# Fitting a minibinder to a glutathione transferase

How can a small protein hold a surface that mixes oily side chains, positive charges and exposed backbone? Hydrophobic groups favor burial, but polar groups give up their water at a cost unless they find new partners. That was the problem at this site on a glutathione transferase from the leotiomyceta fungi.

The target sequence was: MGYFEQWASVEMANFDAVARPLQWEIIFKPITGESKNEELVHSLLATLAQKLDVYDRAILTKQKYMAGDTFTLVDIFYMPLMSYMFRMGFGHMITDRANVKAWWESVSSRDSWKRFGVGATV

The starting binder, 91 residues long, was: MTPEEKRELARAIAERQFRANPDASPAARERYFDRVLEVLEEYPDNELLMENVRAFLEGEDTEESIIAGHALHLDMLRVAFGPGYLSGRRR

A model of the two together, with the target as the first chain:
Amino acid sequence: MGYFEQWASVEMANFDAVARPLQWEIIFKPITGESKNEELVHSLLATLAQKLDVYDRAILTKQKYMAGDTFTLVDIFYMPLMSYMFRMGFGHMITDRANVKAWWESVSSRDSWKRFGVGATV
Amino acid sequence: MTPEEKRELARAIAERQFRANPDASPAARERYFDRVLEVLEEYPDNELLMENVRAFLEGEDTEESIIAGHALHLDMLRVAFGPGYLSGRRR
């Protein structure tokens, strides 16, 4: 019980807090006609790289999934923003980290993700 | 959906988007809302999918609702920028 809430909080504070502003700057600002803040993007990418190193070296070396050895909603919380890394041209940040890469391949192979992870209108 | 239902759904989508980005200008919010309305013209009228989109908007987190919200965002980008926008052109 408490382990789920602890790992969900880790996702929010460490990954979502960095990856969501990055997605906003690069993916969604063009929808509104705004220019991205290049200095902020650079800073967010550097921070995200540091966070991904922790996931790769300290977390996913000890457990298969983000909240332990079984798949949970915590893994799903990561997946939309993680998928945008590839679309933004930063997929190498995932694929260069062996444990993060293995995790992504595992969770992105789920039928639910394969059905709609590319959009509903494809 | 009726035109009124589409506008109400687009407003809910825009409100969720800008909850996390409160500093966005009023003009940015209106342009985003307009793009969402364009998406809804072509969005599938699939009852199960729309149930999960609504659950996503209400913060009811499940595997299905989170993925439905992601699918919505991808479809918005395709309508706004064309099918090639999301294929990794930013290298």

All structures and outcomes here were computed predictions, untested by experiment.

In the starting model, the binder's fourth helix lay across the target's helices and its C-terminal tail, while the first two binder helices met the target between Trp24 and Thr32. Each variant carried mutations in the binder and was compared with the reference, meaning the best design up to that point.

## 1. p.Arg31Lys, p.Ala71Leu and p.Phe81Asp

The predicted effect of p.Arg31Lys, p.Ala71Leu and p.Phe81Asp on binding was strongly unfavorable. Binder Arg31 had hydrogen-bonded to the backbone of target Thr32, Ala71 had rested against target Phe116 and Gly119, and Phe81 had covered target Pro30 and Ile31. The variant could not be placed reliably. Crowding by leucine or charge beside a hydrophobic patch could have been responsible, but neither was tested alone.

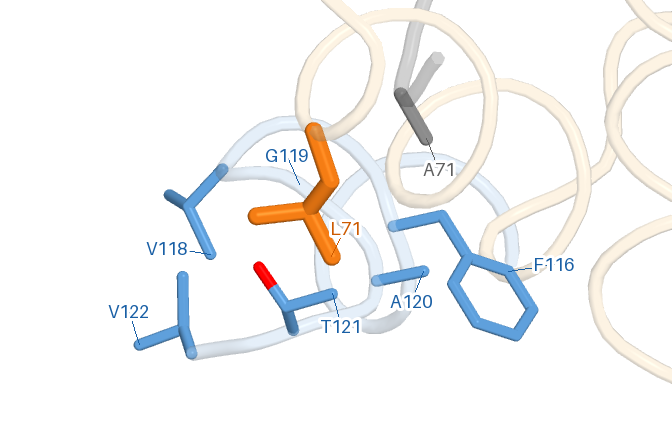
The p.Ala71Leu mutation is overlaid on the earlier pose near target Phe116 and Gly119, with the old side chain gray, the new one orange and target residues blue. Only one of the repeated predictions is pictured each time, with dashes for its possible hydrogen bonds; the text goes by what most predictions agree on, which may be fewer bonds.

## 2. p.Gln17Glu, p.Val36Ala and p.Asp75Glu

Against the reference, the variant with p.Gln17Glu, p.Val36Ala and p.Asp75Glu lost heavily on predicted affinity. Binder Gln17 had touched target Trp24, Val36 had no regular partner, and Asp75 had hydrogen-bonded to target Ala120 and Thr121. No dependable pose emerged. Glutamate's extra carbon may have misaligned those bonds, though the other mutations could also have mattered.

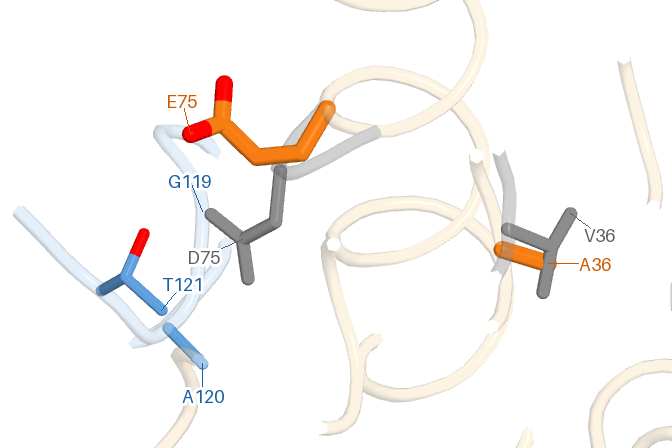
The p.Asp75Glu and p.Val36Ala mutations are overlaid on the earlier pose, with target Gly119, Ala120 and Thr121.

## 3. p.Tyr32Leu, p.Arg35Lys and p.His70Lys

When p.Tyr32Leu, p.Arg35Lys and p.His70Lys were introduced, binding was predicted to weaken sharply. Binder Tyr32 and Arg35 had both leaned on target Ile31. Binder His70 had nestled among target Pro80, Tyr84 and Trp113, hydrogen-bonding to Ser83 and the Gly117 backbone. A flexible, charged lysine seemed a poor substitute for that ring, but the new pose was uncertain and the blame could not be divided.

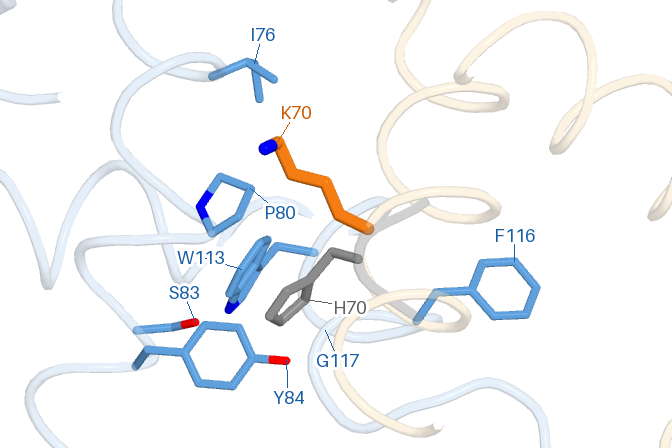
The p.His70Lys mutation is overlaid on the earlier pose among target Pro80, Ser83, Tyr84 and Trp113.

## 4. p.Tyr32Leu

Grafting p.Tyr32Leu alone onto the reference, still the starting design, greatly loosened its modelled grip. The tyrosine had reached from the second helix to target Phe28 and Ile31, and with leucine no convincing complex formed. This mutation was thus damaging without its earlier companions, suggesting that hydrophobicity could not replace the ring's shape and reach.

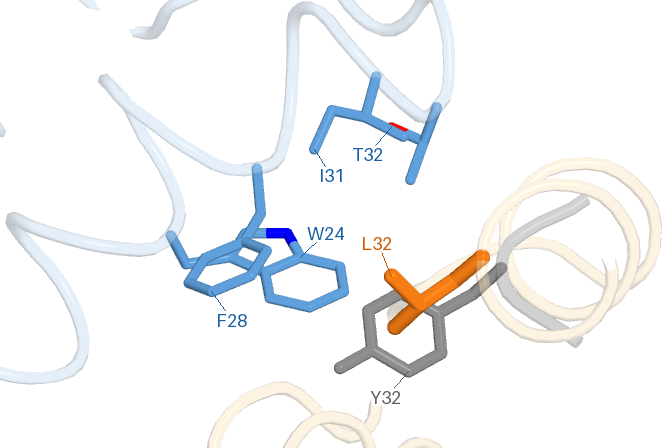
The p.Tyr32Leu mutation appears with target Trp24, Phe28, Ile31 and Thr32.

## 5. p.Ala55Val

The model suggested that p.Ala55Val greatly enhanced recognition of the target, and this variant became the reference. Neither side chain at this third-helix position touched the target consistently. Elsewhere, binder Glu51 gained contact with target Phe116, and binder Leu77 with target Pro30. The larger valine may have improved packing within the binder, although its contacts offered no direct explanation.

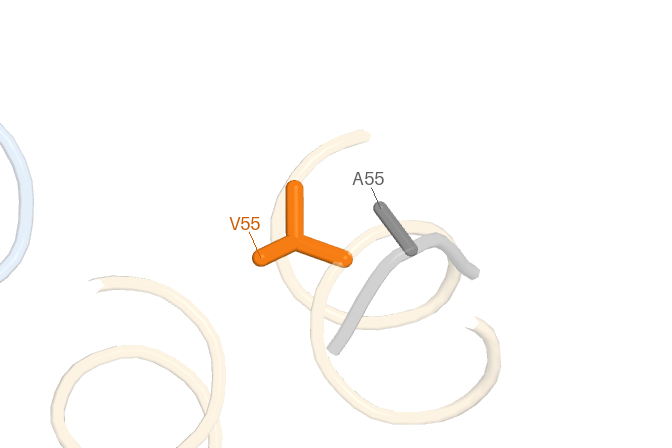
The p.Ala55Val mutation is shown with the old binder overlaid on the new pose and no target residue close enough to draw.

## 6. p.Arg89Gln

The computed effect of p.Arg89Gln on binding was essentially nil, so the reference stood. The arginine, in the binder's terminal loop, had no lasting target contact, and glutamine only grazed target Arg87. Removing this peripheral charge apparently mattered little.

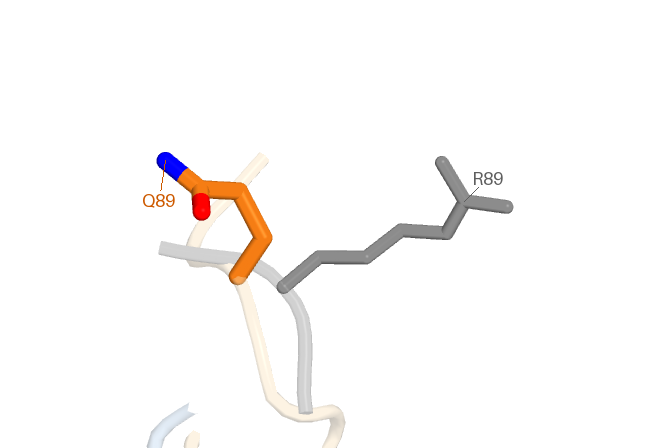
The p.Arg89Gln mutation is shown with no target residue within drawing range.

## 7. p.Ala28Val

Against the reference, p.Ala28Val roughly tied on predicted affinity and was not kept. Alanine in the second helix had touched target Thr32, and valine reached target Glu34 as well. Extra hydrocarbon beside a charged residue probably offered little useful burial.

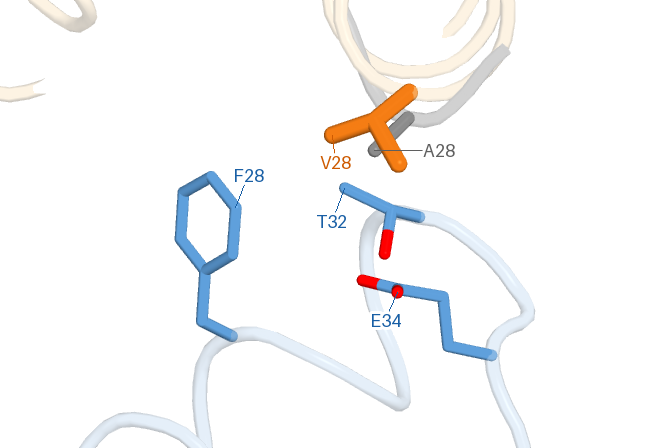
The p.Ala28Val mutation appears with target Phe28, Thr32 and Glu34.

## 8. p.Asn21Ile

With p.Asn21Ile introduced, binding was expected to stay about the same, and the mutation was set aside. The loop asparagine had only brushed target Trp24, whereas isoleucine settled against it. The pairing made chemical sense, yet the closer contact brought no evident benefit.

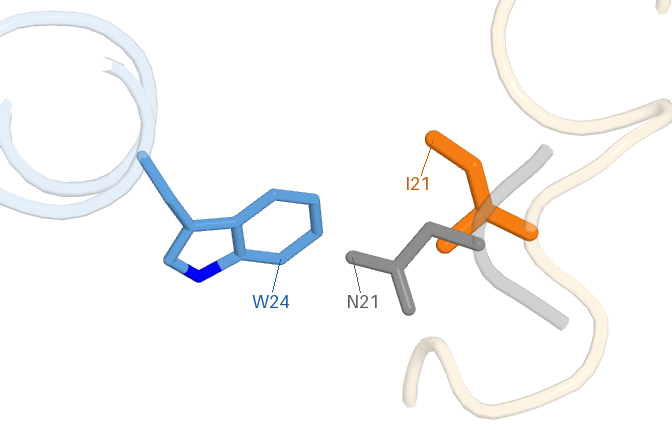
The p.Asn21Ile mutation is shown beside target Trp24.

## 9. p.Tyr32Val

Placing p.Tyr32Val on the reference markedly loosened its predicted hold. Tyrosine had pressed against target Ile31, but valine scarcely reached Ile31 or Thr32. Binder Arg78 also lost its hydrogen bond to the target Val118 backbone, despite some new packing along that tail. Both smaller aliphatic replacements had now fared badly, strengthening the case for a large ring.

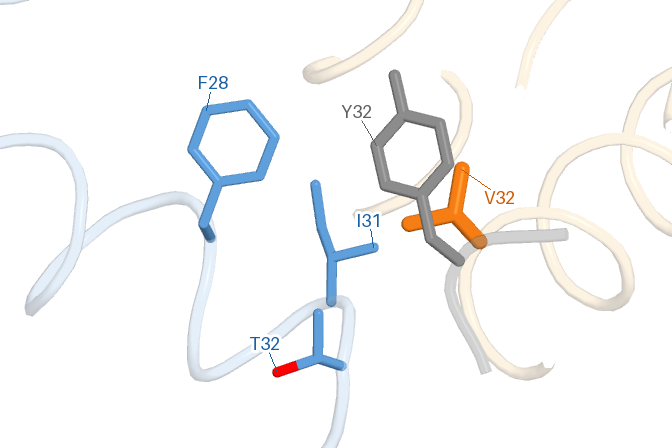
The p.Tyr32Val mutation appears with target Phe28, Ile31 and Thr32.

## 10. p.Ala20Arg, p.Asn52Ala and p.Arg89Gln

The model indicated that p.Ala20Arg, p.Asn52Ala and p.Arg89Gln together enhanced recognition, and all three joined the reference. Binder positions 20 and 89 had no persistent target contacts before or after. In the third helix, Asn52 had skimmed target Phe116 and Ala120, whereas alanine sat against Phe116.

Binder Leu49 gained contacts with target Ala120 and Thr121, and binder Glu51 moved from target Phe116 to Arg115. In exchange, binder Phe18 left target Trp24, and binder Asn46 lost its hydrogen bond to target Ala120. A nonpolar neighbor plausibly suited Phe116 better than an amide, but that mutation was never isolated.

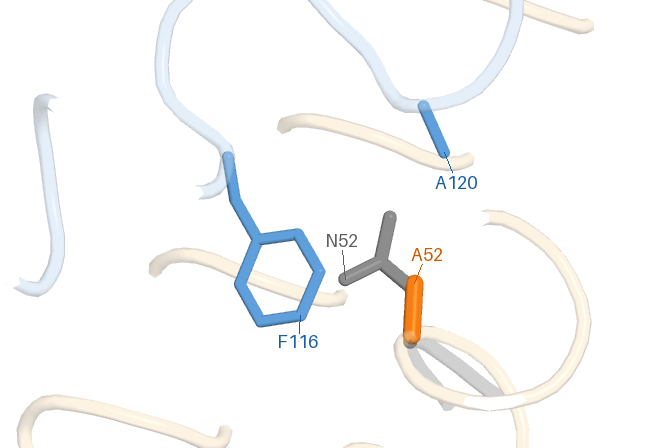
The p.Asn52Ala mutation is shown beside target Phe116 and Ala120.

## 11. p.Ala28Leu, p.Tyr43Phe and p.Glu63Asp

For p.Ala28Leu, p.Tyr43Phe and p.Glu63Asp, the predicted effect on binding was highly unfavorable. The first two positions kept their respective contacts with target Thr32 and Thr121. Binder Glu63 had formed a salt bridge with target Arg110 and a hydrogen bond with Ser112, while lying against Phe71 and Ile76. Aspartate retained only the Ile76 contact, and the binder shifted. Its shorter reach was a likely cause, though not separately tested.

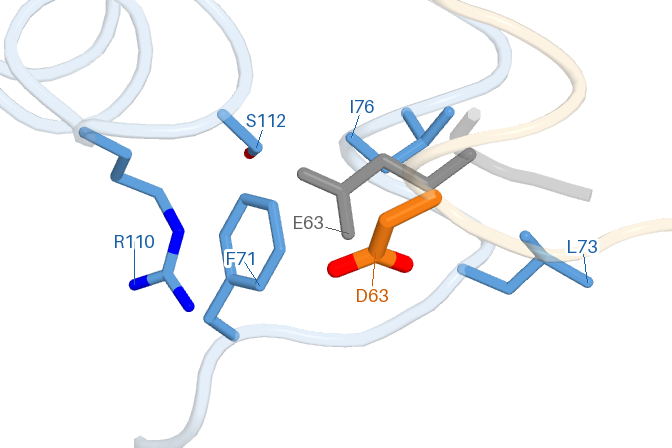
The p.Glu63Asp mutation appears among target Phe71, Ile76, Arg110 and Ser112.

## 12. p.Met76Trp

Against the reference, p.Met76Trp lost by a wide margin on computed affinity. The fourth-helix methionine had touched target Ile31, but tryptophan found no stable partner. Binder Ala28, Tyr32 and Arg35 lost interactions with target Ile31 or Thr32, although binder Phe81 gained one with Ile31. The bulky indole may have displaced the binder's second helix.

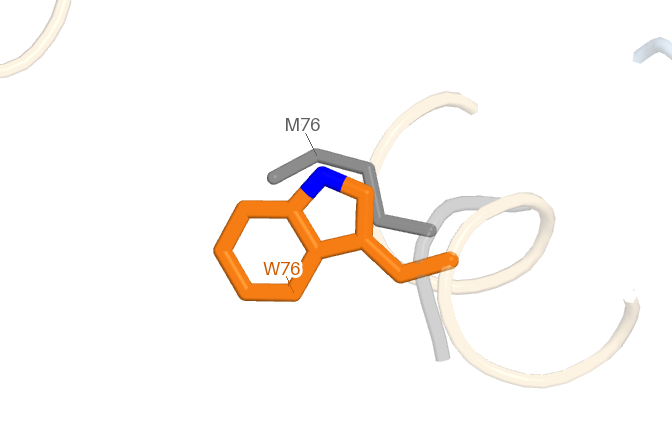
The p.Met76Trp mutation is shown with the old binder overlaid on the new pose and no target residue near enough to include.

## 13. p.Asn46Gln

Once p.Asn46Gln was introduced, predicted binding weakened severely. This loop asparagine had only lightly touched target Ala120 and Thr121, yet the variant had no trustworthy placement. The contacts did not explain so large a loss. Asparagine often stabilizes turns, so the loop's shape may have suffered.

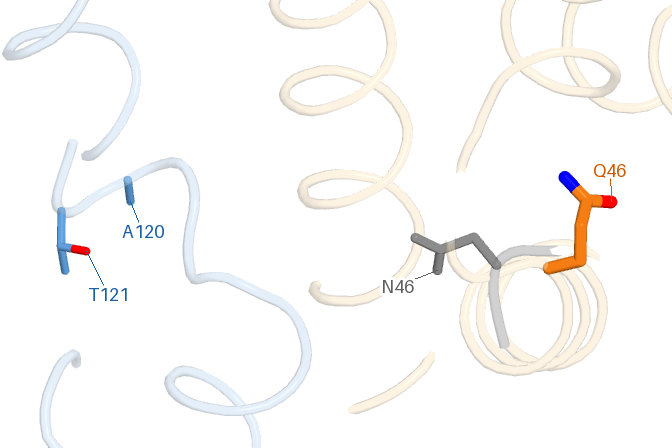
The p.Asn46Gln mutation is shown near target Ala120 and Thr121.

## 14. p.Ala52Arg, p.His73Gln and p.Asp75Glu

Grafting p.Ala52Arg, p.His73Gln and p.Asp75Glu onto the reference loosened its modelled grip considerably. Binder Arg52 gained hydrogen bonds to the target backbone at Arg115, Gly119 and Val122. However, binder position 73 lost target Ile31, position 75 lost its bonds to the backbone of target Ala120 and Thr121, and binder Leu48 and Leu49 lost packing. The new bonds apparently could not compensate. As in variant 2, Glu75 was a suspect without being tested alone.

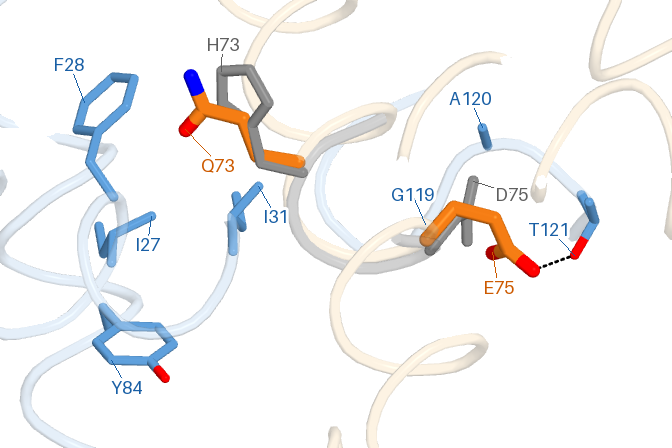
The p.Asp75Glu and p.His73Gln mutations appear with target Phe28, Ile31, Ala120 and Thr121.

## 15. p.Glu63Ser, p.Ile67Arg and p.His70Arg

The model suggested that p.Glu63Ser, p.Ile67Arg and p.His70Arg severely hindered recognition. Along the fourth helix, Glu63 had paired with target Arg110, Ile67 had lain against target Trp113 and Phe116, and His70 had fitted beside target Tyr84. No pose could be assigned with confidence. Removing an acid while forcing long cations among aromatic residues probably spoiled both charge pairing and fit.

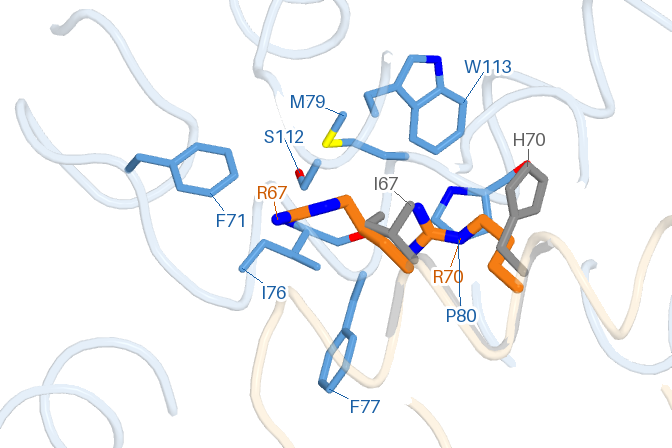
The p.His70Arg and p.Ile67Arg mutations are overlaid on the earlier pose near target Ile76, Pro80, Ser112 and Trp113.

## 16. p.Ala52Val

The predicted effect of p.Ala52Val on binding was about neutral, and alanine stayed. Both side chains met target Phe116. Binder Asn46 regained its bond to target Ala120 and binder Val55 reached Phe116, while binder Leu49 and Ala71 gave up some contact with the target's tail. Either small hydrophobic residue seemed acceptable.

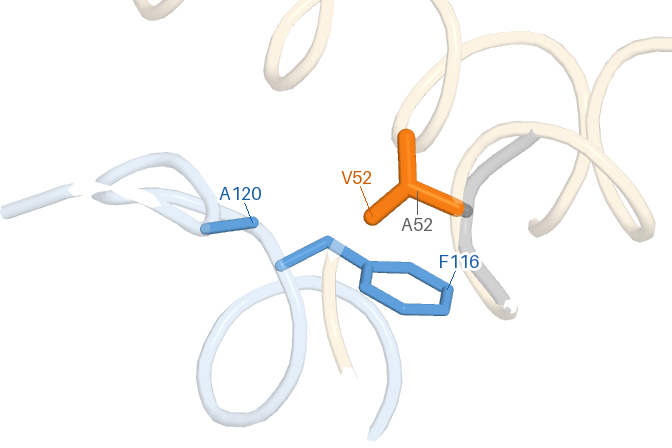
The p.Ala52Val mutation is shown beside target Phe116 and Ala120.

## 17. p.Arg78Asp

Against the reference, p.Arg78Asp came out about level on predicted affinity and was not retained. The fourth-helix arginine had hydrogen-bonded to the target Val118 backbone while sitting near the like charge of target Arg87. Aspartate made no sustained contact, so relief from repulsion may have offset the lost bond.

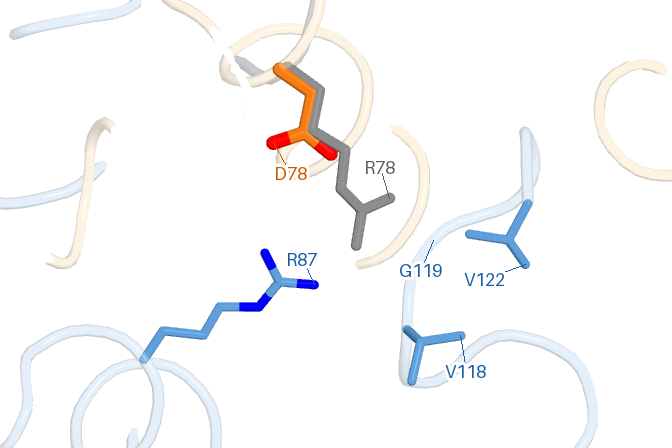
The p.Arg78Asp mutation appears with target Arg87, Val118, Gly119 and Val122.

## What the predictions favored

The best design overall was variant 10, carrying p.Ala20Arg, p.Asn52Ala, p.Ala55Val and p.Arg89Gln, and its predicted binding was far better than that of the start.

Its sequence was: MTPEEKRELARAIAERQFRRNPDASPAARERYFDRVLEVLEEYPDNELLMEAVRVFLEGEDTEESIIAGHALHLDMLRVAFGPGYLSGQRR

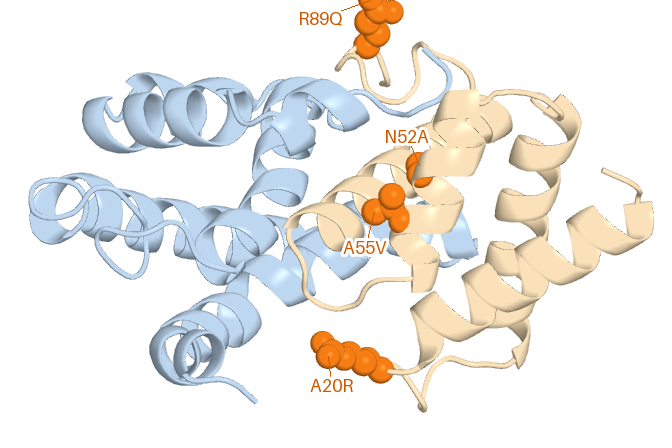
The final complex shows the target in pale blue and the binder in pale orange, with side chains that differ from the start as orange spheres.

The predictions favored an interface built on the binder's fourth helix. Glu63 supplied an acid long enough to reach target Arg110, His70 a compact polar ring, and Asp75 a short acid matched to the backbone of the target's tail. Around them, Ile66, Ile67, Ala71, Leu74 and Leu77 provided hydrophobic packing. These preferences were inferred from contacts and combined mutations. Single mutations gave firmer support for keeping aromatic Tyr32 and flexible Met76 beside target Ile31, and Asn46 in its loop.

The gains came outside the fourth helix, from valine at binder position 55 and from a combination that placed a small nonpolar residue at position 52, against target Phe116. Extra contact at binder positions 21 and 28 brought no clear return. The predictions argued against shrinking binder Tyr32, putting a bulky ring at position 76 or adding charge to hydrophobic contacts, and they counseled caution with even a one-carbon change in length at Asn46, Glu63 or Asp75.